The target is a 4Fe-4S ferredoxin-type domain-containing protein.

Target sequence: MKKQYGLVIDQERCIGCEACTVACKNENKGVRGFIRVSTLNTPQKDTPAGVFPNLKMIFLPALCNHCENPPCAKACPLEAIIKEDIGLVILDEETCDGCQTCLDACPYGAIAFNDEKNKAEKCNFCRHRIEEELEPFCVICCEGQAIHFGDLNNPGSNVSQMLTEGNGYTLKPEAGTKPANYYLPPKEPRGL

Starting minibinder sequence: DNMPLIKKIARKINRKIRYFKKKGGEEKKIRKLRILRKRLMIVWRKGGDYKKLMIILKKVDKIQ

Modelled complex:
Amino acid sequence: MKKQYGLVIDQERCIGCEACTVACKNENKGVRGFIRVSTLNTPQKDTPAGVFPNLKMIFLPALCNHCENPPCAKACPLEAIIKEDIGLVILDEETCDGCQTCLDACPYGAIAFNDEKNKAEKCNFCRHRIEEELEPFCVICCEGQAIHFGDLNNPGSNVSQMLTEGNGYTLKPEAGTKPANYYLPPKEPRGL
Amino acid sequence: DNMPLIKKIARKINRKIRYFKKKGGEEKKIRKLRILRKRLMIVWRKGGDYKKLMIILKKVDKIQ
């Protein structure tokens, strides 16, 4: 079975520190960090027994999902964006014309535009690190140890084992992109 | 629409540029291919006219 690299992001462990964003920008010298952390508010519980709403801080570190059906690659007229064998979606800057069609096609907002170069830029899954058998830099720098990397086609990998509980989800599954990255939702509050 | 033909021409251009870069000493051919890639984008933005695309394809195929 071919390798399919992906991330499993444990939202319970994410503390919203954005160390991953800074790490990504520094490692890849991009126009911005290609992983970005947003805050999601959990639905508040309002019970008749006088319980006040509990605002739980839920964070979502979002990045390119390295989709199996990448709309960015489909949209690119110059074939500057390619789905590669180990599951990476890679943008070739030299080929890119700067038309920005891929930015519009991505439902995740994961593609940035570098105005100085007139080029699109995106997460490359730290390919240069993976080729050296290292982990993506956002994984290494995660303060909460929330971001996990591995081969999703290897049942023995940590990421595959994390998904066996069946609660993992992908972003915008209705878009049909088939993301490689999965998220584990935070645990439900107990007795509060 | 002619998006499959546009992508085919782009793939040929990109493959030839990679080949000539690896071979070395073919900067003139690489420049011609880059110009054709820009023309491909102009044609694409204007609706991807088949006749104009075929002209570009012929020019790409002549660069050997």
């Amino acid at each position: 079975m071919k390798k399919q690299y992906g991330l499993v992001i444990d939202q319970e462990r994410c503390i919203g520190c954005e160390a991953c964003t800074v790490a990504c920008k520094n490692e890849n010298k991009g126009v911005r960090g290609f992983i970005r952390v947003s805050t999601l508010n959990t639905p508040q519980k309002d019970t008749p027994a006088g319980v006040f709403p509990n605002l739980k801080m839920i964070f979502l570190p979002a990045l390119c999902n390295h989709c199996e059906n990448p709309p960015c690659a489909k949209a690119c007229p110059l074939e500057a964006i390619i789905k590669e064998d180990i599951g990476l979606v890679i943008l070739d800057e030299e080929t890119c014309d700067g038309c920005q069609t891929c930015l519009d096609a991505c439902p995740y907002g994961a593609i940035a535009f570098n105005d100085e170069k007139n080029k699109a830029e995106k997460c490359n899954f730290c390919r240069h690190r993976i080729e050296e058998e290292l982990e993506p830099f956002c994984v290494i720098c995660c303060e909460g140890q929330a971001i996990h990397f591995g081969d999703l086609n290897n049942p023995g990998s940590n990421v595959s084992q994390m998904l066996t509980e069946g609660n993992g989800y992908t972003l915008k599954p209705e878009a049909g992109t088939k993301p490689a990255n999965y998220y584990l939702p935070p645990k439900e509050p107990r007795g509060l | 629409d002619n998006m499959p033909l546009i992508k085919k021409i782009a793939r040929k251009i990109n493959r030839k540029i990679r080949y000539f870069k690896k071979k070395g000493g073919e900067e003139k051919k690489i420049r011609k291919l880059r110009i054709l890639r820009k023309r491909l984008m102009i044609v694409w933005r204007k609706g991807g006219d088949y006749k104009k695309l075929m002209i570009i394809l012929k020019k790409v195929d002549k660069i050997q």

All structures and changes in binding described here are computed predictions, not measurements.

## Step 1: positions 11 and 45

In the variant with R to W at position 11 and R to Q at position 45, predicted binding is far weaker than in the starting design, which remains the running best. The binder's R11, on helix 1, lies against target E79 and forms a salt bridge with it, while its R45, on helix 2, pairs with target D97.

Tryptophan and glutamine are both neutral, so neither can replace those charge pairs. That is a plausible cause, but the variant cannot be placed reliably on the target, and this step does not separate the two mutations.

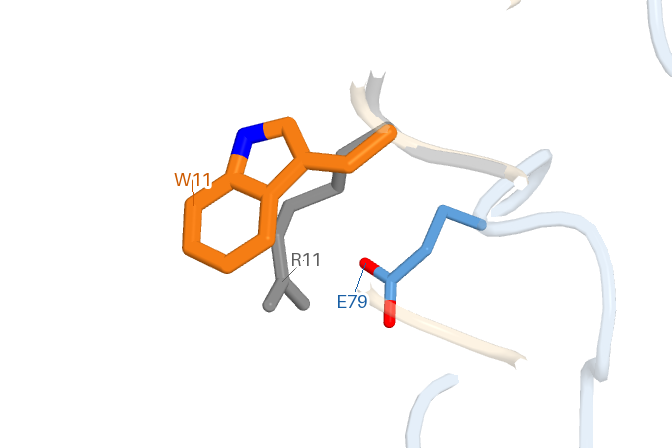
R to W at position 11, overlaid on the earlier pose, with the old side chain in gray, the new one in orange and target E79 in blue. Each close-up shows one of several predicted models, with close polar atoms joined by dashes; the text follows the consensus of the predictions, so the two can differ.

## Step 2: position 10

If A to Y at position 10 is introduced into the binder, binding is expected to weaken sharply. A10 sits on helix 1 with its methyl group against target L78. The tyrosine variant has no dependable bound structure, so its contacts are unknown. Alanine probably lets the helix approach the target loop closely, leaving too little room for an aromatic ring.

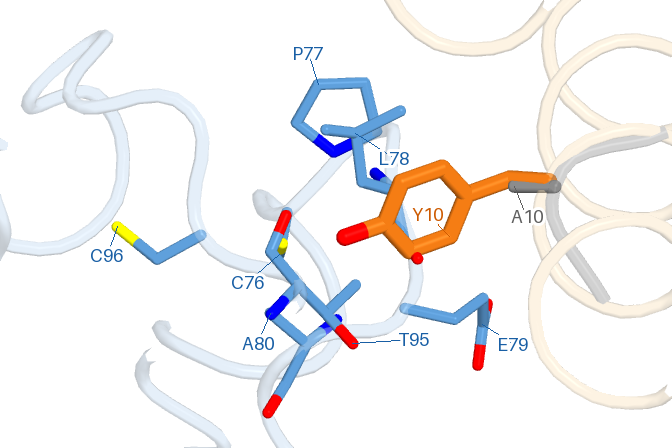
A to Y at position 10, overlaid on the earlier pose, near target residues including P77, L78, E79 and T95.

## Step 3: position 45

The binder with R to H at position 45 is predicted to underperform the running best by a wide margin. Histidine is shorter than arginine and mostly uncharged at neutral pH, which makes it a poor substitute in the salt bridge to target D97. Where it would sit is uncertain, but replacing the binder's R45 is enough for a large setback even with its R11 intact.

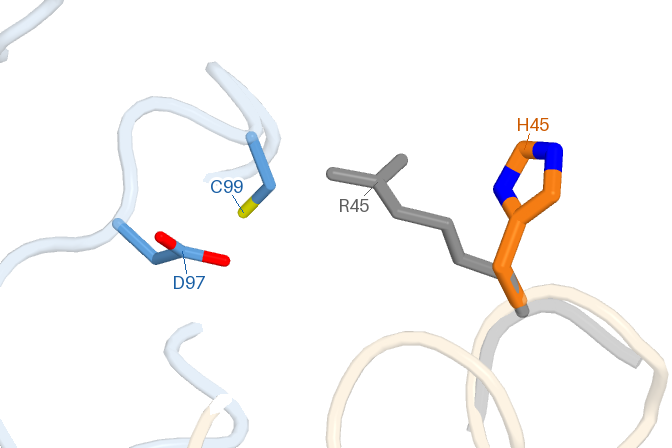
R to H at position 45, beside target D97 and C99.

## Step 4: position 45

Changing R to K at position 45 greatly impairs modelled binding. Lysine keeps the positive charge that faces target D97, yet no convincing complex emerges. Charge alone therefore seems insufficient. Arginine reaches farther and ends in a flat guanidinium group that can hydrogen-bond to both oxygens of a carboxylate, and this site may depend on that reach or geometry.

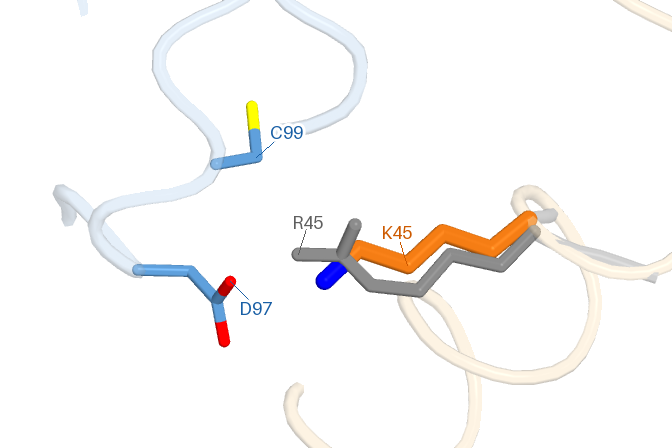
R to K at position 45, superimposed on the earlier pose, with target D97 and C99.

## Step 5: positions 14 and 37

Against the target, the variant with N to S at position 14 and R to T at position 37 is predicted to perform far worse than the running best. On binder helix 1, N14 hydrogen-bonds to the backbone of target L78. On helix 2, R37 rests against target L78 and T95, and engages target E94 through both a backbone hydrogen bond and a salt bridge.

The variant's placement is unresolved. Serine and threonine may be too short to reach the same partners, and threonine has no charge to offer, but either mutation or both could account for the loss.

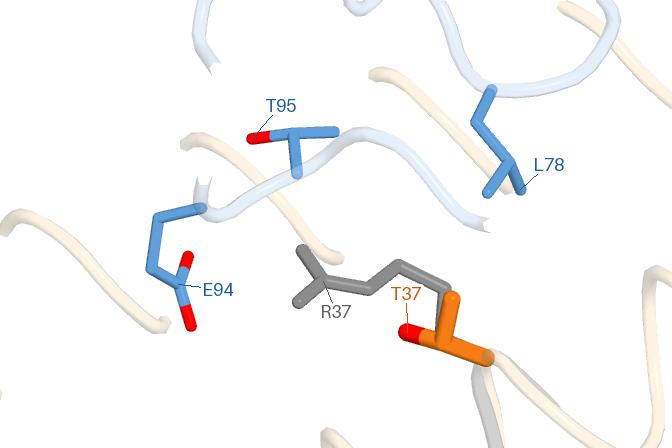
R to T at position 37, overlaid on the earlier pose, with target L78, E94 and T95.

## Step 6: position 10

For A to F at position 10, the computed change in binding is a large decrease. The small side chain touching target L78 again gives way to a ring, and again there is no trustworthy bound arrangement. Phenylalanine lacks tyrosine's hydroxyl and would ordinarily suit a leucine neighbour, so the two results together point to bulk as the likely problem.

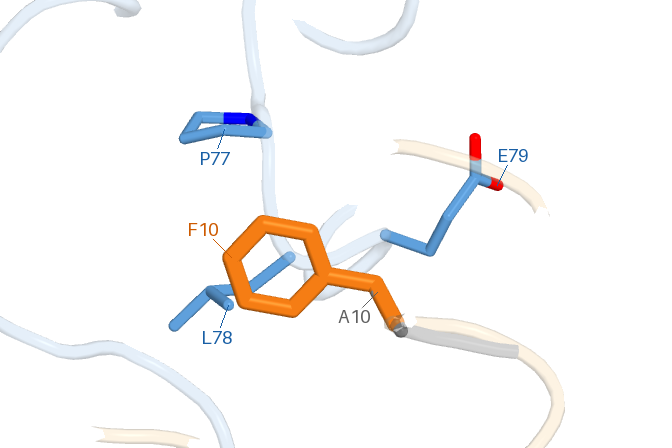
A to F at position 10, superimposed on the earlier pose, with target P77, L78 and E79.

## Step 7: position 7

In the variant with K to R at position 7, the predicted hold on the target is weaker than in the running best. K7, on binder helix 1, hydrogen-bonds to the backbone of target A73 and K74, and lies along target E79 in a salt bridge.

Arginine keeps all of this, adds a hydrogen bond to the backbone of target C76 and presses against target K74. The contacts do not explain the decline, and they show that added interactions need not make a better design.

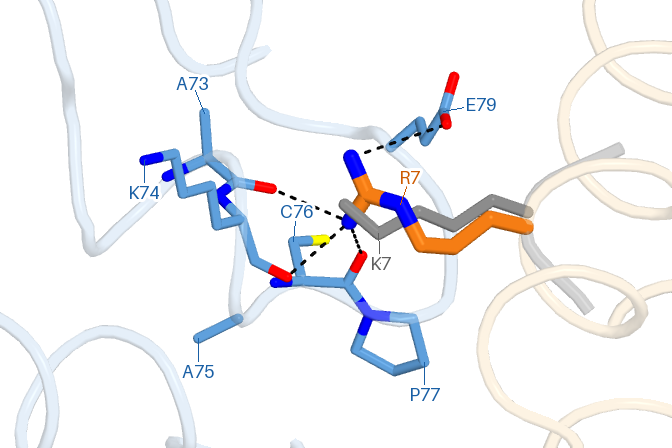
K to R at position 7, with target residues including A73, K74, C76 and E79.

## Step 8: position 34

If R to K at position 34 is introduced, binding is predicted to fall steeply. R34, on binder helix 2, forms a salt bridge with target E94, whereas the lysine variant finds no well-defined position on the target. As at position 45, preserving the charge is not enough, which suggests that arginine's length or hydrogen-bonding shape matters here too.

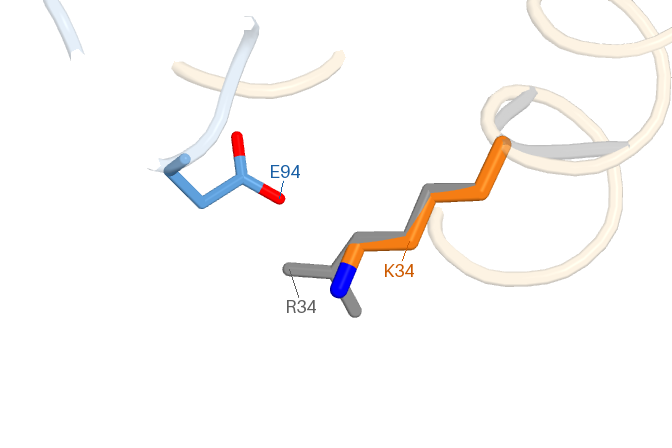
R to K at position 34, overlaid on the earlier pose, beside target E94.

## Step 9: positions 10 and 40

The binder with A to E at position 10 and L to R at position 40 falls far short of the running best in predicted binding. Both original residues face target L78: A10 rests on it, and L40, on helix 2, only grazes it. The new contacts cannot be read with confidence. Burying charged groups beside a leucine would cost them their surrounding water, a possible explanation that applies to either mutation.

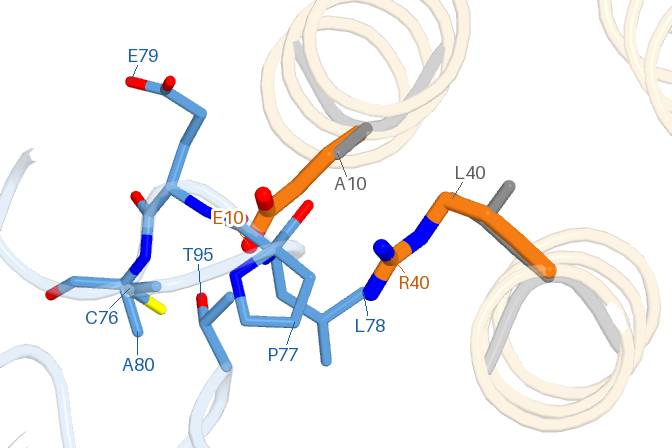
A to E at position 10 and L to R at position 40, overlaid on the earlier pose, near target residues including P77, L78, E79 and T95.

## Step 10: position 40

Changing L to I at position 40 improves modelled binding. Where leucine only brushes target L78, isoleucine packs against it. The two side chains have the same size and are both hydrophobic, but isoleucine branches closer to the backbone, which probably puts its nonpolar surface where the target can meet it. This mutation is carried forward in the new running best.

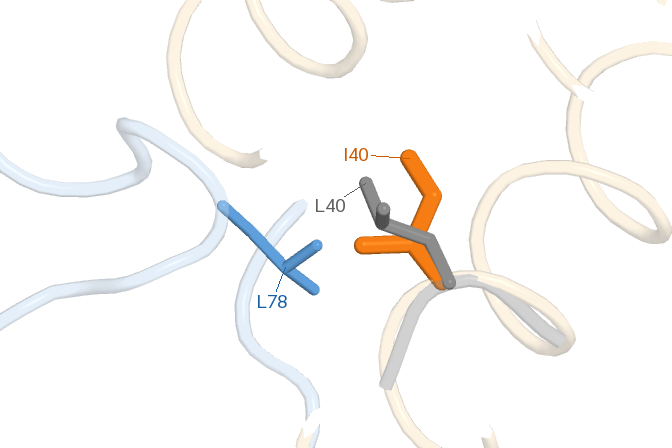
L to I at position 40, beside target L78.

## Step 11: position 35

Against the target, the variant with I to R at position 35 is expected to perform better than the running best. Neither side chain at this helix 2 position makes a lasting contact with the target. Elsewhere, binder W44 picks up packing against target T101, a contact also seen in the starting design.

The benefit may be indirect, perhaps because arginine favors a helix and tolerates solvent better than isoleucine, but the contacts do not establish a cause. The running best now carries both R35 and I40.

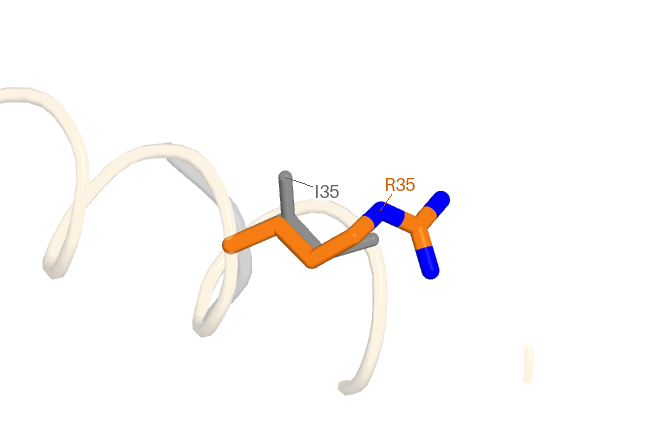
I to R at position 35, with no target residue close enough to be drawn.

## Step 12: position 7

For K to Y at position 7, the predicted effect is a large drop in binding. Lysine's charged tip serves both the target backbone at A73 and K74 and the carboxylate of target E79. A rigid, neutral ring is unlikely to do the same, and the variant yields no reliable complex. Since arginine also fares worse, the site appears to prefer lysine's slender shape as well as its charge.

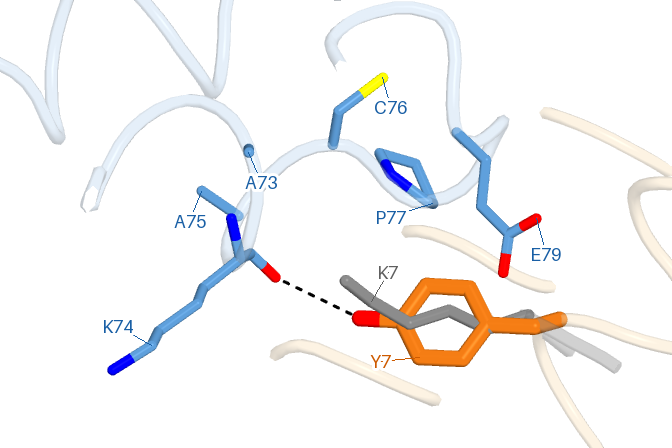
K to Y at position 7, with target residues including A73, K74 and E79.

## Step 13: positions 10 and 45

In the variant with A to I at position 10 and R to H at position 45, computed binding is much weaker than in the running best. No clear binding geometry emerges. Isoleucine may crowd target L78 where alanine fits, and histidine probably gives up the salt bridge to target D97. The histidine alone causes a large loss in step 3, so this result says little about the isoleucine itself.

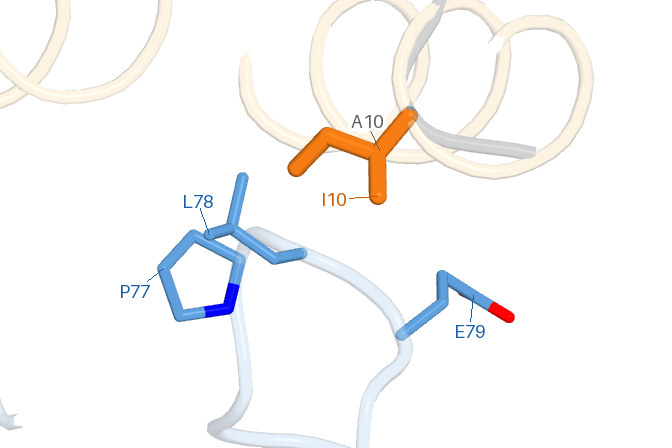
A to I at position 10, superimposed on the earlier pose, with target P77, L78 and E79.

## Step 14: positions 7 and 45

If K to E at position 7 and R to E at position 45 are introduced together, binding is expected to weaken greatly. The original residues form salt bridges with target E79 and D97, respectively, and both mutations reverse the charge. Repulsion between carboxylates is a natural inference, although the variant's position is too uncertain to show it and the share of each mutation is unknown.

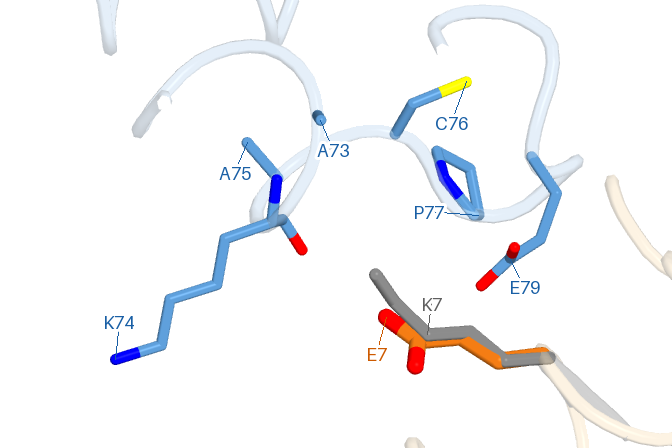
K to E at position 7, overlaid on the earlier pose, near target residues including A73, K74 and E79.

## Step 15: position 44

The binder with W to M at position 44 is predicted to trail the running best by a long way. On helix 2, the broad indole of W44 covers target P77, C99 and T101. Methionine retains the contact with P77 but loses those with C99 and T101. It is still hydrophobic, so what is missing is probably the wide, flat surface needed to span this patch.

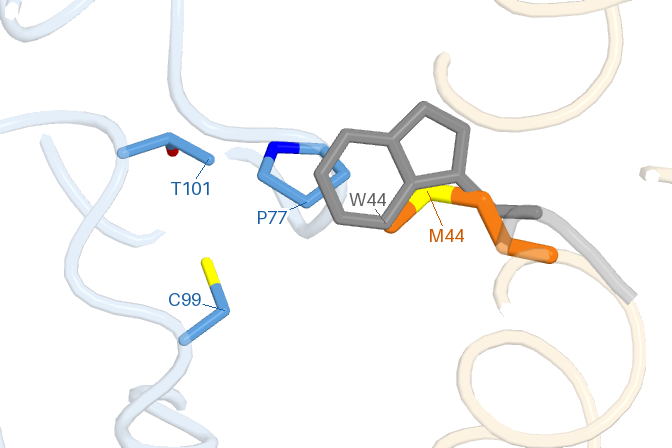
W to M at position 44, with target P77, C99 and T101.

## Step 16: positions 39 and 50

Changing R to E at position 39 and Y to E at position 50 improves predicted binding. Position 39 is on binder helix 2 and position 50 on helix 3, and neither touches the target consistently before or after, so direct contacts do not explain the gain.

The binder is rich in lysine and arginine, and the glutamates might steady its helices by offsetting some of that charge. Neither mutation can be credited alone, and both join the running best.

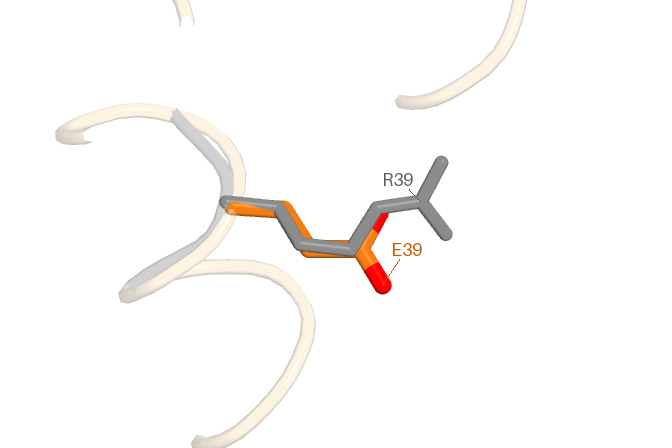
R to E at position 39, with no target residue near enough to be shown.

## Step 17: position 21

Against the target, the variant with K to R at position 21 is predicted to perform about on par with the running best. K21, on binder helix 1, makes only glancing contact with target E94, while arginine settles against it and forms a salt bridge. The new pairing may add little because the binder's R34 and R37 already engage that glutamate. The running best keeps K21.

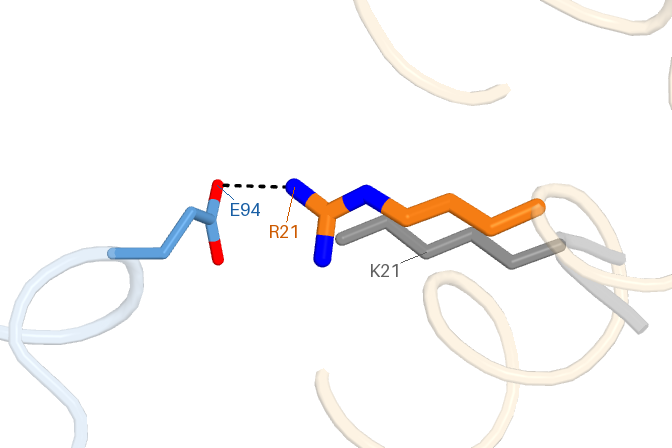
K to R at position 21, beside target E94.

## The overall best design

The best design carries L to I at position 40, I to R at position 35, R to E at position 39 and Y to E at position 50. It is predicted to bind far better than the starting design, and its interface is modelled with confidence.

Final sequence: DNMPLIKKIARKINRKIRYFKKKGGEEKKIRKLRRLRKEIMIVWRKGGDEKKLMIILKKVDKIQ

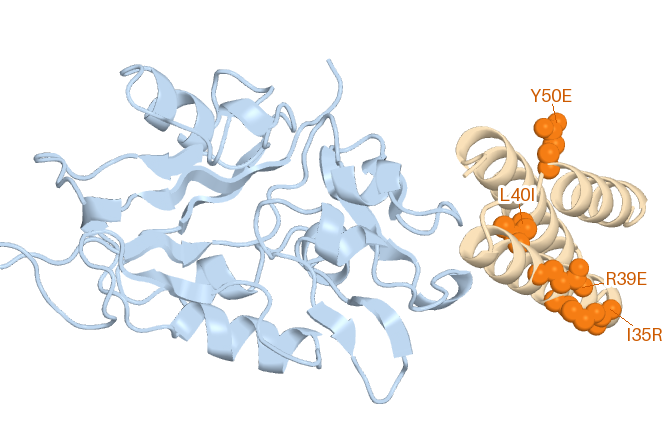
The whole final complex, with the target in pale blue, the binder in pale orange and the side chains that differ from the start as orange spheres.

## What this target wants from a binder

The predictions favor a close nonpolar fit around target P77 and L78. On the binder, M3 and I6 meet the proline, A10 and I40 meet the leucine, and M41 touches both, though M3, I6 and M41 are never varied. Position 10 appears to need a small side chain, position 40 does better with isoleucine than leucine, and position 44 favors a tryptophan that extends to target C99 and T101.

Around this patch, the predictions favor particular positive side chains facing the target's acids: binder K7 and R11 at target E79, binder R34 and R37 at target E94, and binder R45 at target D97. Binder N14 adds a hydrogen bond to the target backbone. The evidence is firmest for lysine at position 7 and arginine at positions 34 and 45, since positions 11, 14 and 37 change only alongside other mutations.

Away from the interface, the predictions favor arginine at binder position 35 and the pair of glutamates at 39 and 50. They argue against aromatic bulk at position 10, a narrower side chain at 44, and removing or reversing the charges that face the target's acids. At positions 7, 34 and 45, even an exchange between lysine and arginine is predicted to weaken binding.